Fitting a nanobody to a toluene tolerance protein

This site on the toluene tolerance protein from Pseudomonadota mixes aliphatic and aromatic side chains with charged ones. A binder has to cover the greasy surface without stripping water from polar groups and leaving them unpaired. All structures and binding effects here were computed, not measured.

The target sequence: MALPLGAAAQQASGTVPGPAPQELIEESAQAMLEALDADREAYQKDAAKVRALVDRVLLPHFDTDYSAMLVLGKHWRTASPEQRKRFVEAFYQSLLSKYGAALASFTGENLTMLPFRGDLASGRATVRTEVTTSDGTRVPVNYSMRATQDGWKAWDVTIEGISYVKNFRTDFGAEIDQRGLDAVIERLESESGAAGEAGDAAAG

The starting nanobody: QLQLVESGGGLVQAGGSMRLSCAASRNILFQPVGWHRQAPGKQRELVAKIILFITNYADSVKGRFTISRDNTKNTVYLQMNSLKVEDTAVYYCAAIDGVTGAEYWGQGTQVTVSS

Predicted complex (target, then binder):
Amino acid sequence: MALPLGAAAQQASGTVPGPAPQELIEESAQAMLEALDADREAYQKDAAKVRALVDRVLLPHFDTDYSAMLVLGKHWRTASPEQRKRFVEAFYQSLLSKYGAALASFTGENLTMLPFRGDLASGRATVRTEVTTSDGTRVPVNYSMRATQDGWKAWDVTIEGISYVKNFRTDFGAEIDQRGLDAVIERLESESGAAGEAGDAAAG
Amino acid sequence: QLQLVESGGGLVQAGGSMRLSCAASRNILFQPVGWHRQAPGKQRELVAKIILFITNYADSVKGRFTISRDNTKNTVYLQMNSLKVEDTAVYYCAAIDGVTGAEYWGQGTQVTVSS
């Protein structure tokens, strides 16, 4: 008896475990929306609750080490293993504290997955999506994906053609050139703990 | 360094419309940006904010004001419709640095709504 179609589909993703990039992004977005919709008011009032949701649903599928390496650029090569570990953790906790409220406000009802293009055998892929805002504006949001031993992972998000990796590489590069890597890490560690606990994400 | 410059304020009749602009010295897509206003003798209040593509509004302006962004011009807008005398204030653009958390403020632009 031939193998079931489900087994053949899994073998079509080669040696990379877990879902293909398109499916991964779609399933992760759906899981976020289901959790947020179940208790939206609570998530909007409690940054720690949003952080826990992101840690459970999104972060396992994001290549934080790879993304942070690209953000540090030339400074990654000269950073010690301890400096690298500290930066990665502090950077992503700082991002959660700054953007968590925006995530809790996301309804996602108008998320559209666009057709996948590319070759998964290369170990790199771009997942293209659009988010339609309440005023009807279509915002392209694209995910840069790479194959890893633990499955496909996202390492960059490009919104309206602007990469978050490039944006933060410029800003951190300038600060590190001025103050040194240790000082920047220490600032992020201080801010990440305080900002996460305080929940102060208000603009201006 | 991030610099913000507001423009577009002036005198308008009640019921009219006006668009304010906040021009940034560099790309601000990943910076939380807010419009604030301060009427004479009152505390400054947040009117609208935008984080990426997610927007929020004060109840007093919901349905009348729209915040938007044009990343090709590094500019955030506040479209104000159905203006009321109570909307008279100095309007300020503010952004939060995505790396340091520092607040940056523009100089403000006067909006005066006459009855």
């Amino acid at each position: 008896m031939a193998l079931p179609l489900g087994a053949a589909a899994q073998q079509a993703s080669g040696t990379v475990p877990g879902p293909a990039p398109q499916e991964l992004i779609e399933e992760s977005a759906q899981a976020m929306l289901e959790a947020l919709d179940a208790d939206r008011e609570a998530y909007q009032k409690d940054a720690a609750k949003v952080r826990a949701l992101v840690d459970r649903v999104l972060l396992p599928h994001f290549d934080t080490d790879y993304s942070a390496m690209l953000v540090l650029g030339k400074h990654w090569r000269t950073a010690s293993p301890e400096q690298r570990k500290r930066f990665v953790e502090a950077f992503y906790q700082s991002l959660l504290s700054k953007y968590g409220a925006a995530l809790a406000s996301f309804t996602g009802e108008n998320l559209t997955m666009l057709p996948f293009r590319g070759d998964l055998a290369s170990g790199r892929a771009t997942v293209r999506t659009e988010v339609t805002t309440s005023d009807g504006t279509r915002v392209p949001v694209n995910y840069s994906m790479r194959a890893t031993q633990d499955g496909w992972k996202a390492w960059d998000v490009t919104i309206e053609g602007i990469s978050y990796v490039k944006n933060f590489r410029t800003d951190f590069g300038a600060e590190i050139d001025q103050r040194g890597l240790d000082a920047v890490i220490e600032r992020l560690e201080s801010e990440s703990g305080a900002a996460g606990e305080a929940g102060d994400a208000a603009a201006g | 360094q991030l610099q913000l410059v507001e423009s577009g304020g002036g005198l308008v009749q009640a019921g009219g419309s006006m668009r304010l602009s906040c021009a940034a010295s560099r790309n601000i897509l990943f910076q939380p940006v807010g419009w604030h206003r301060q009427a004479p003798g009152k505390q400054r209040e947040l009117v609208a904010k935008i984080i990426l593509f997610i927007t929020n509004y004060a109840d007093s302006v919901k349905g009348r004001f729209t915040i938007s962004r044009d990343n090709t011009k590094n500019t955030v807008y506040l479209q104000m419709n159905s203006l009321k005398v109570e909307d008279t204030a100095v309007y300020y653009c503010a952004a939060i640095d995505g790396v340091t958390g520092a607040e940056y403020w523009g100089q403000g632009t006067q909006v005066t709504v006459s009855s």

Numbering runs sequentially along each chain, with no antibody scheme. Initially, the binder's CDR1 loop lay against target Tyr99 and Ile162, CDR2 reached Ala102 and the target's strands, and CDR3 met the helical surface around target Lys98 and Phe168. Each trial altered the running best, beginning with this design.

In trial 1, adding L52Q/T100V was predicted to make binding much weaker. Binder Leu52 had rested on target Ile159, while binder Thr100 had grazed target Glu175, Arg187 and Glu191. The variant could not be placed reliably. Both changes plausibly mismatched their surroundings in polarity, but neither was tested alone.

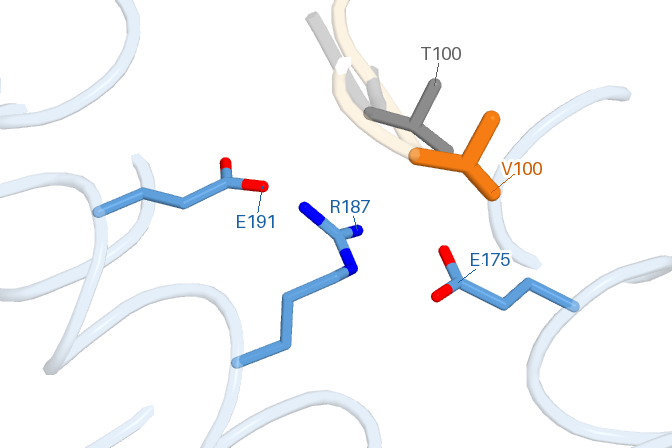
T100V, overlaid on the earlier pose, with the old side chain gray, the new one orange, and target Glu175, Arg187 and Glu191 blue. Throughout, dashed lines are the polar contacts of just the one model drawn; only those that persist from model to model count as bonds in the text.

Trial 2 made V99A, and modelled binding held steady. Binder Val99 in CDR3 had packed against target Phe168, Asp171 and Phe172. Alanine still reached the rings but left Asp171, and binder Gly98 lost its backbone hydrogen bond to target Lys98. The change was not kept.

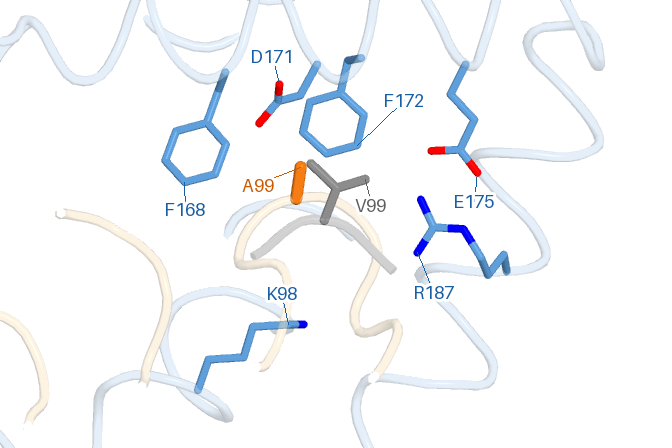
V99A beside target Phe168, Asp171 and Phe172.

Trial 3, P32E, brought no predicted difference from the running best. Binder Pro32 in CDR1 had leaned on target Tyr99, whereas glutamate found no lasting partner. Proline stayed.

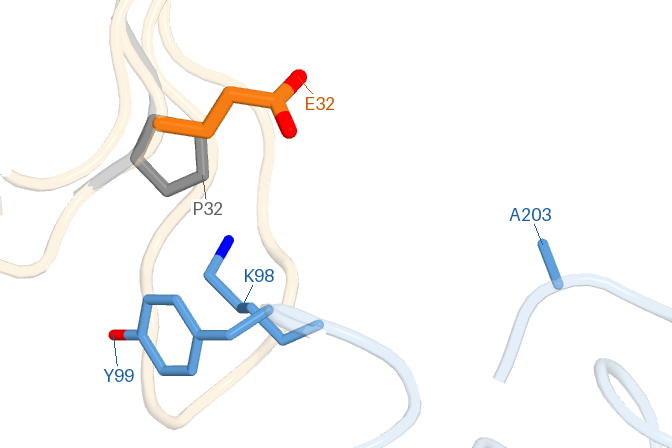
P32E with target Lys98, Tyr99 and Ala203.

In trial 4, P32A was expected to leave binding about the same, and was set aside. Alanine also lost touch with target Tyr99, while other contacts rearranged. Together, the two replacements suggested that the proline's packing was dispensable.

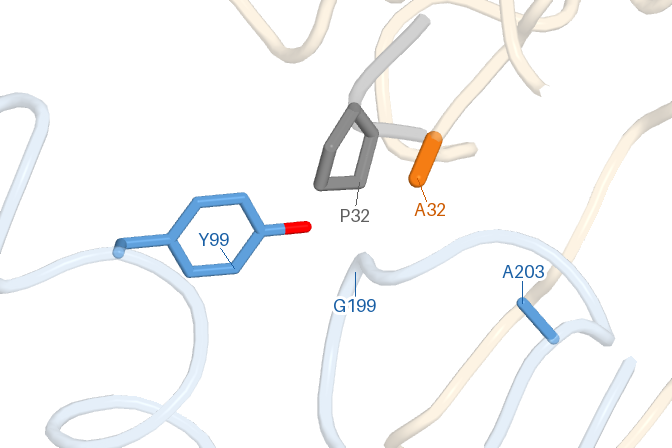
P32A with target Tyr99, Gly199 and Ala203.

Trial 5 made F53W, and computed binding stayed level. Binder Phe53 in CDR2 had covered target Val131, Val139 and Val141. The larger tryptophan met target Thr133, Val139 and Ile159, apparently an even trade, and was not adopted.

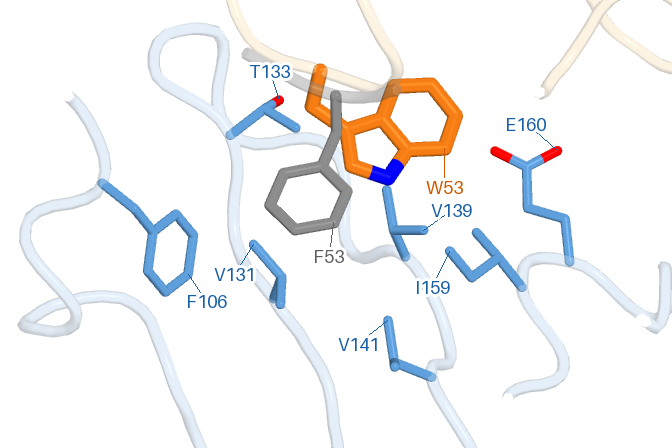
F53W among target Val131, Thr133, Val139, Val141 and Ile159.

Trial 6, N27L/L29N, was a predicted regression. In CDR1, Asn27 had only brushed target Ile162, but binder Leu29 had nestled against target Ile159 and Ile162. No dependable pose emerged. An amide would suit those isoleucines poorly, although either change could have been responsible.

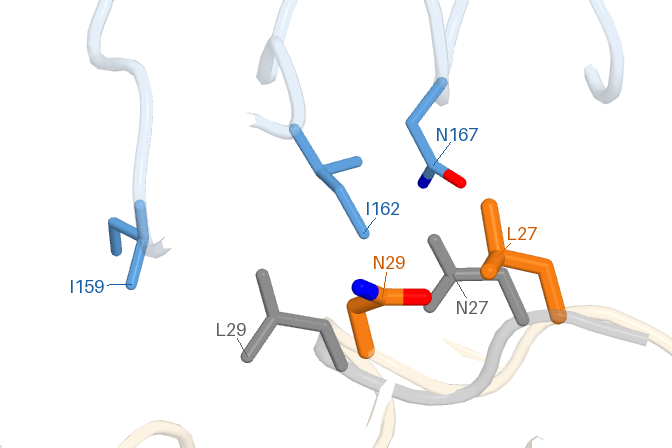
N27L/L29N near target Ile159, Ile162 and Asn167.

In trial 7, adding D97N/G101S was predicted to tighten binding, and it became the running best. Both original CDR3 residues had only skimmed target Lys98. The new Ser101 hydrogen-bonded to target Lys98 and Glu191, while binder Asn97 lightly touched target Lys98 and Asp171. The added hydroxyl may have helped, as may removing a negative charge near Asp171; the trial could not separate them.

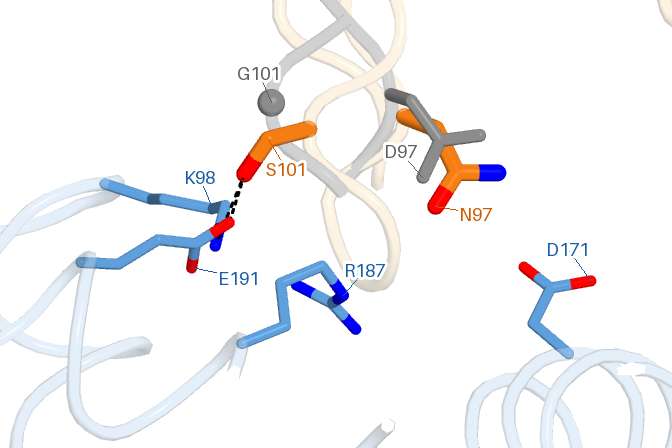
D97N/G101S with target Lys98, Asp171, Arg187 and Glu191.

Trial 8 made F30N/K49S, and modelled binding deteriorated sharply. Binder Phe30 had spread across target Ile159, Ile162, Ser163, Tyr164, Asn167 and Phe168, whereas binder Lys49 had hardly reached target Ala202. The variant's placement was uncertain. Putting a polar group in the ring's place was a plausible cause, but K49S could also have contributed.

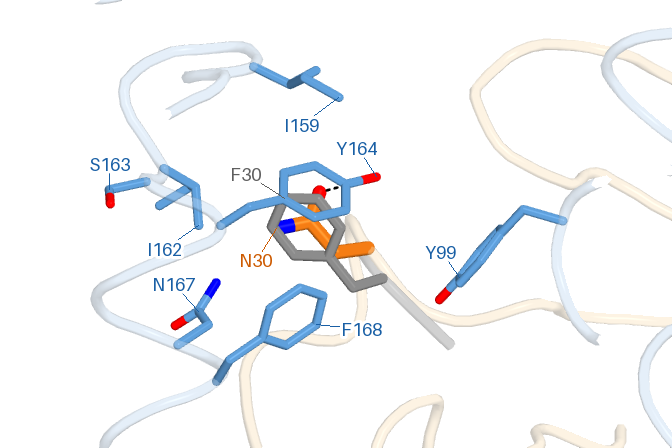
F30N among target Tyr99, Ile162, Tyr164 and Asn167.

Trial 9, F53L, was a predicted improvement and was carried forward. Leucine kept the packing on target Val131 and Val139 but gave up Val141. Elsewhere, binder Asn97 gained a hydrogen bond to target Asp171. Since tryptophan had offered no advantage, a compact aliphatic shape seemed to suit these strands better than aromatic bulk.

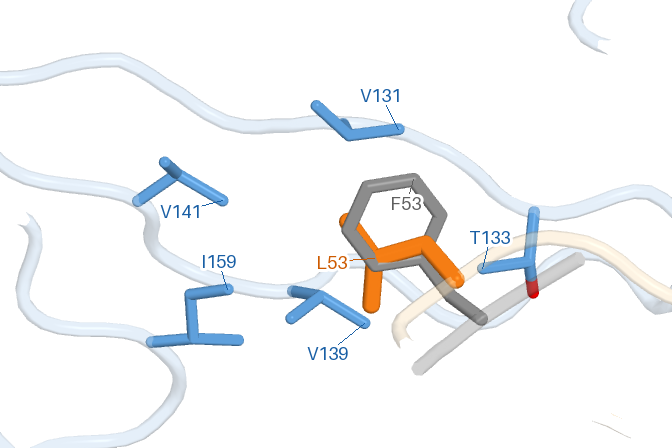
F53L beside target Val131, Val139 and Val141.

In trial 10, I54L was expected to make little difference. Either isomer at this CDR2 position rested on target Ala102, consistent with their similar size and greasiness. Isoleucine remained.

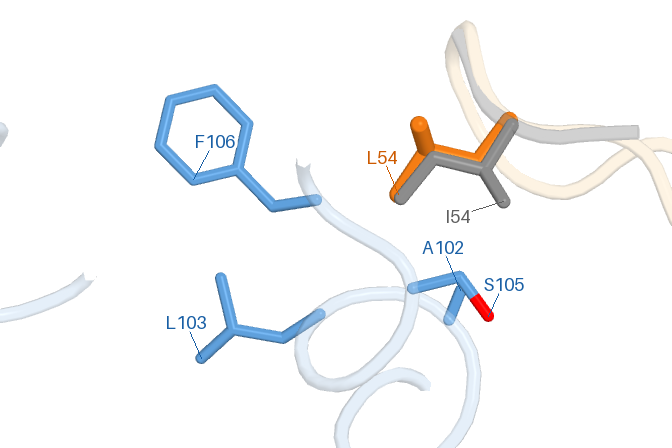
I54L with target Ala102, Leu103, Ser105 and Phe106.

Trial 11 made V99F, and computed binding declined. The ring kept valine's contacts with target Phe168 and Phe172 and also reached Phe91, Ser94 and Leu95. However, its backbone no longer bonded to target Lys98, and binder Ser101 lost its hydrogen bonds to target Lys98 and Glu191. The extra packing apparently failed to repay those losses.

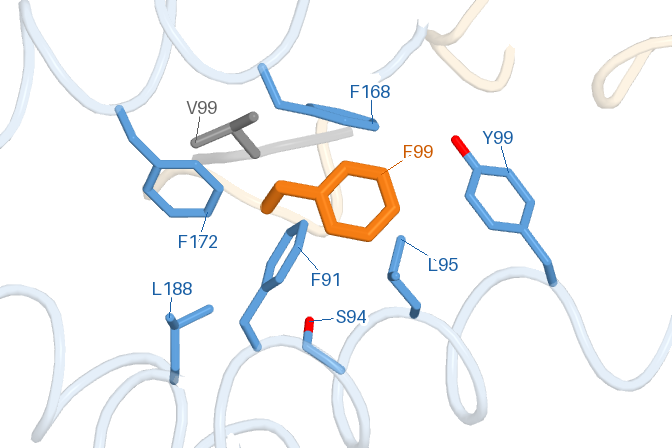
V99F among target Phe91, Ser94, Leu95, Phe168 and Phe172.

Trial 12, V99A again, was a predicted improvement and became the running best. Alanine gave up valine's backbone bond to target Lys98 but kept the one to Arg187, along with packing on Phe168, Asp171 and Phe172. Binder Ile96 gained contact with target Ala202. The same change had been neutral in trial 2, so its value appeared to depend on the changes adopted since, perhaps those nearby in CDR3.

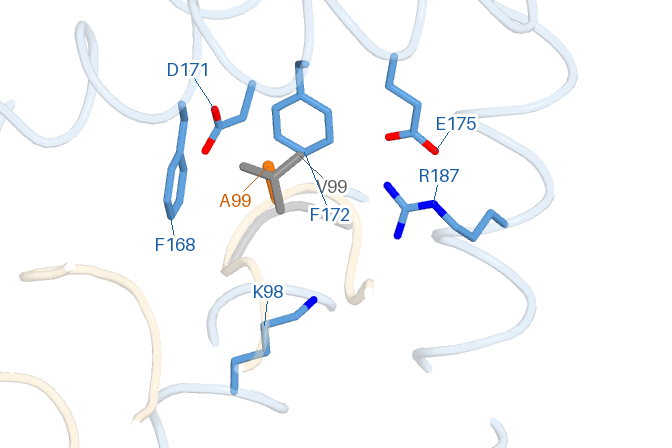
V99A with target Lys98, Phe168, Asp171, Phe172 and Arg187.

In trial 13, adding S101Y was predicted to weaken binding greatly. Binder Ser101 had hydrogen-bonded to target Lys98, Arg187 and Glu191; tyrosine merely lay against target Lys98, Glu191 and Ala195. Both residues carry a hydroxyl, but the ring probably held it too far out to serve those charged partners.

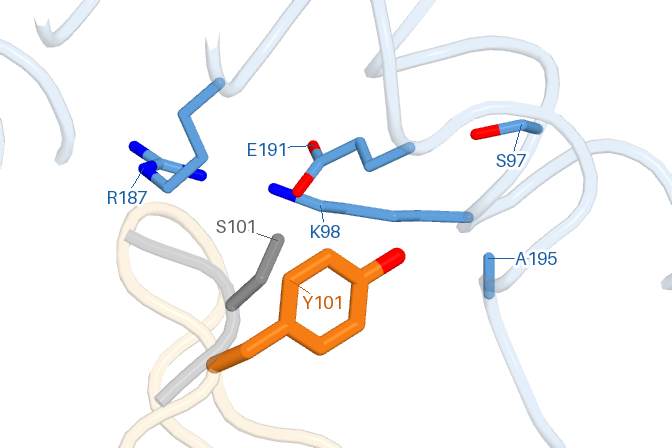
S101Y beside target Lys98, Arg187, Glu191 and Ala195.

Trial 14 made A95M, and modelled binding fell steeply. Binder Ala95, at the base of CDR3, had scarcely touched target Ala203, and methionine made no stable target contact. Binder Asn97 and Ala99 lost their hold on target Asp171, and binder Ile96 left target Ala202. New contacts formed elsewhere, but the added bulk may have unseated the loop.

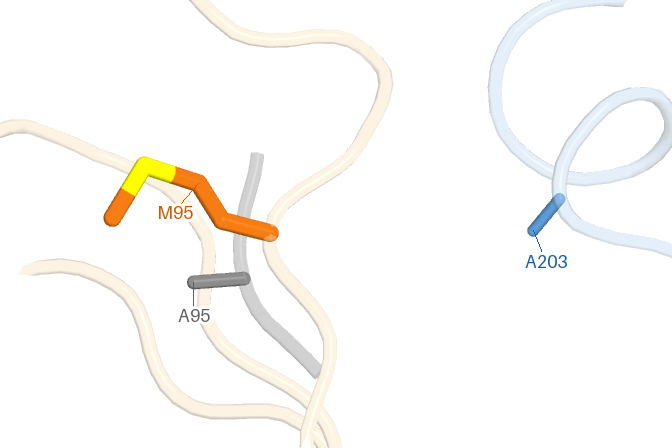
A95M near target Ala203.

Trial 15, I96L, was a predicted step back. Binder Ile96 had packed against target Ala202 and Ala203, whereas leucine only grazed target Lys98. The pose shifted, binder Asn97 and Gly98 lost hydrogen bonds, and binder Glu103 approached the similarly negative target Glu191. Isoleucine's branching near the backbone may have helped position CDR3.

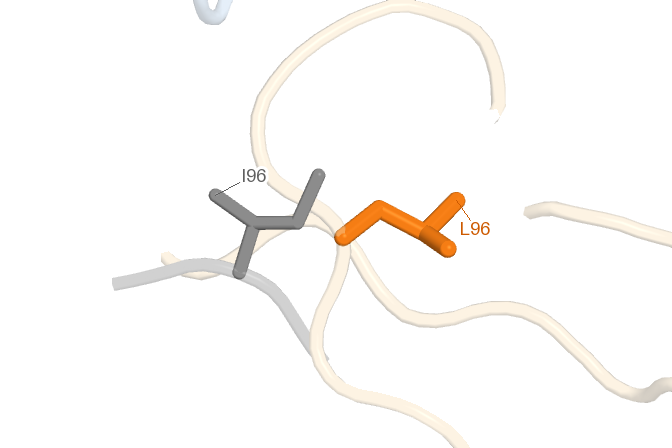
I96L, with the old binder overlaid on the new pose and no target residue close enough to draw.

In trial 16, F30V/G98A was expected to leave binding much the same, and was not kept. Binder Val30 retained the backbone bond to target Tyr99 and packing on Tyr164 and Asn167, but lost Ile159, Ile162 and Ser163. Binder Ala98 kept glycine's bond to target Lys98 and added packing on Tyr99 and Phe168. A loss and a gain may have cancelled, or both changes may have been neutral.

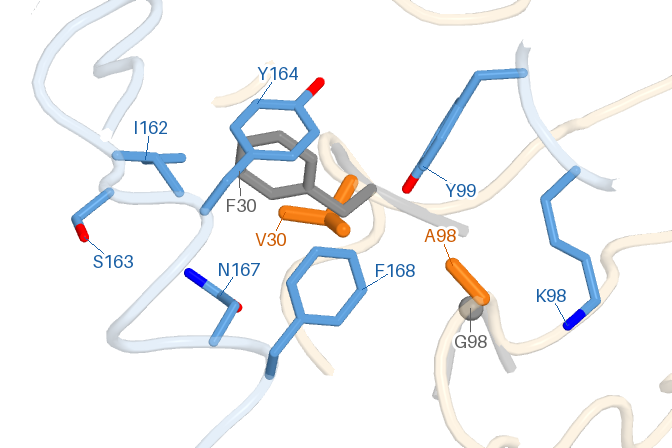
F30V/G98A among target Lys98, Tyr99, Tyr164, Asn167 and Phe168.

The overall best came from trial 12 and carried F53L/D97N/V99A/G101S. It was predicted to bind far better than the start, with a confidently modelled interface.

Its sequence: QLQLVESGGGLVQAGGSMRLSCAASRNILFQPVGWHRQAPGKQRELVAKIILLITNYADSVKGRFTISRDNTKNTVYLQMNSLKVEDTAVYYCAAINGATSAEYWGQGTQVTVSS

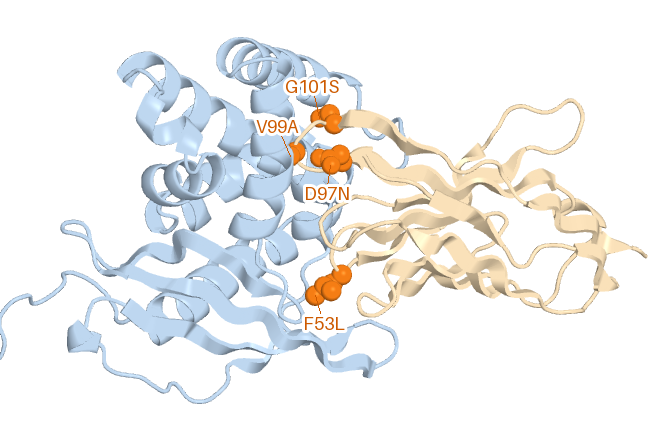
The final complex, with the target pale blue, the binder pale orange, and side chains that differ from the start as orange spheres.

On the greasy part of this site, the predictions favored nonpolar side chains: binder Leu29 and Phe30 against target Ile159 and Ile162, binder Leu52 by target Tyr99, and binder Leu53 on the strand valines. Polar replacements at binder positions 29, 30 and 52 fared poorly, though each came with a second change. Positions 32 and 54 tolerated the replacements tried.

In CDR3, the predictions favored a small Ala95, a branched Ile96, and a compact Ala99 against target Phe168 and Phe172. They also favored short, neutral hydrogen-bonding partners for the target's charges, with binder Asn97 facing target Asp171 and binder Ser101 among target Lys98, Arg187 and Glu191. The clearest thing to avoid was bulk at binder positions 95, 99 and 101, which each time cost hydrogen bonds in this loop and weakened predicted binding.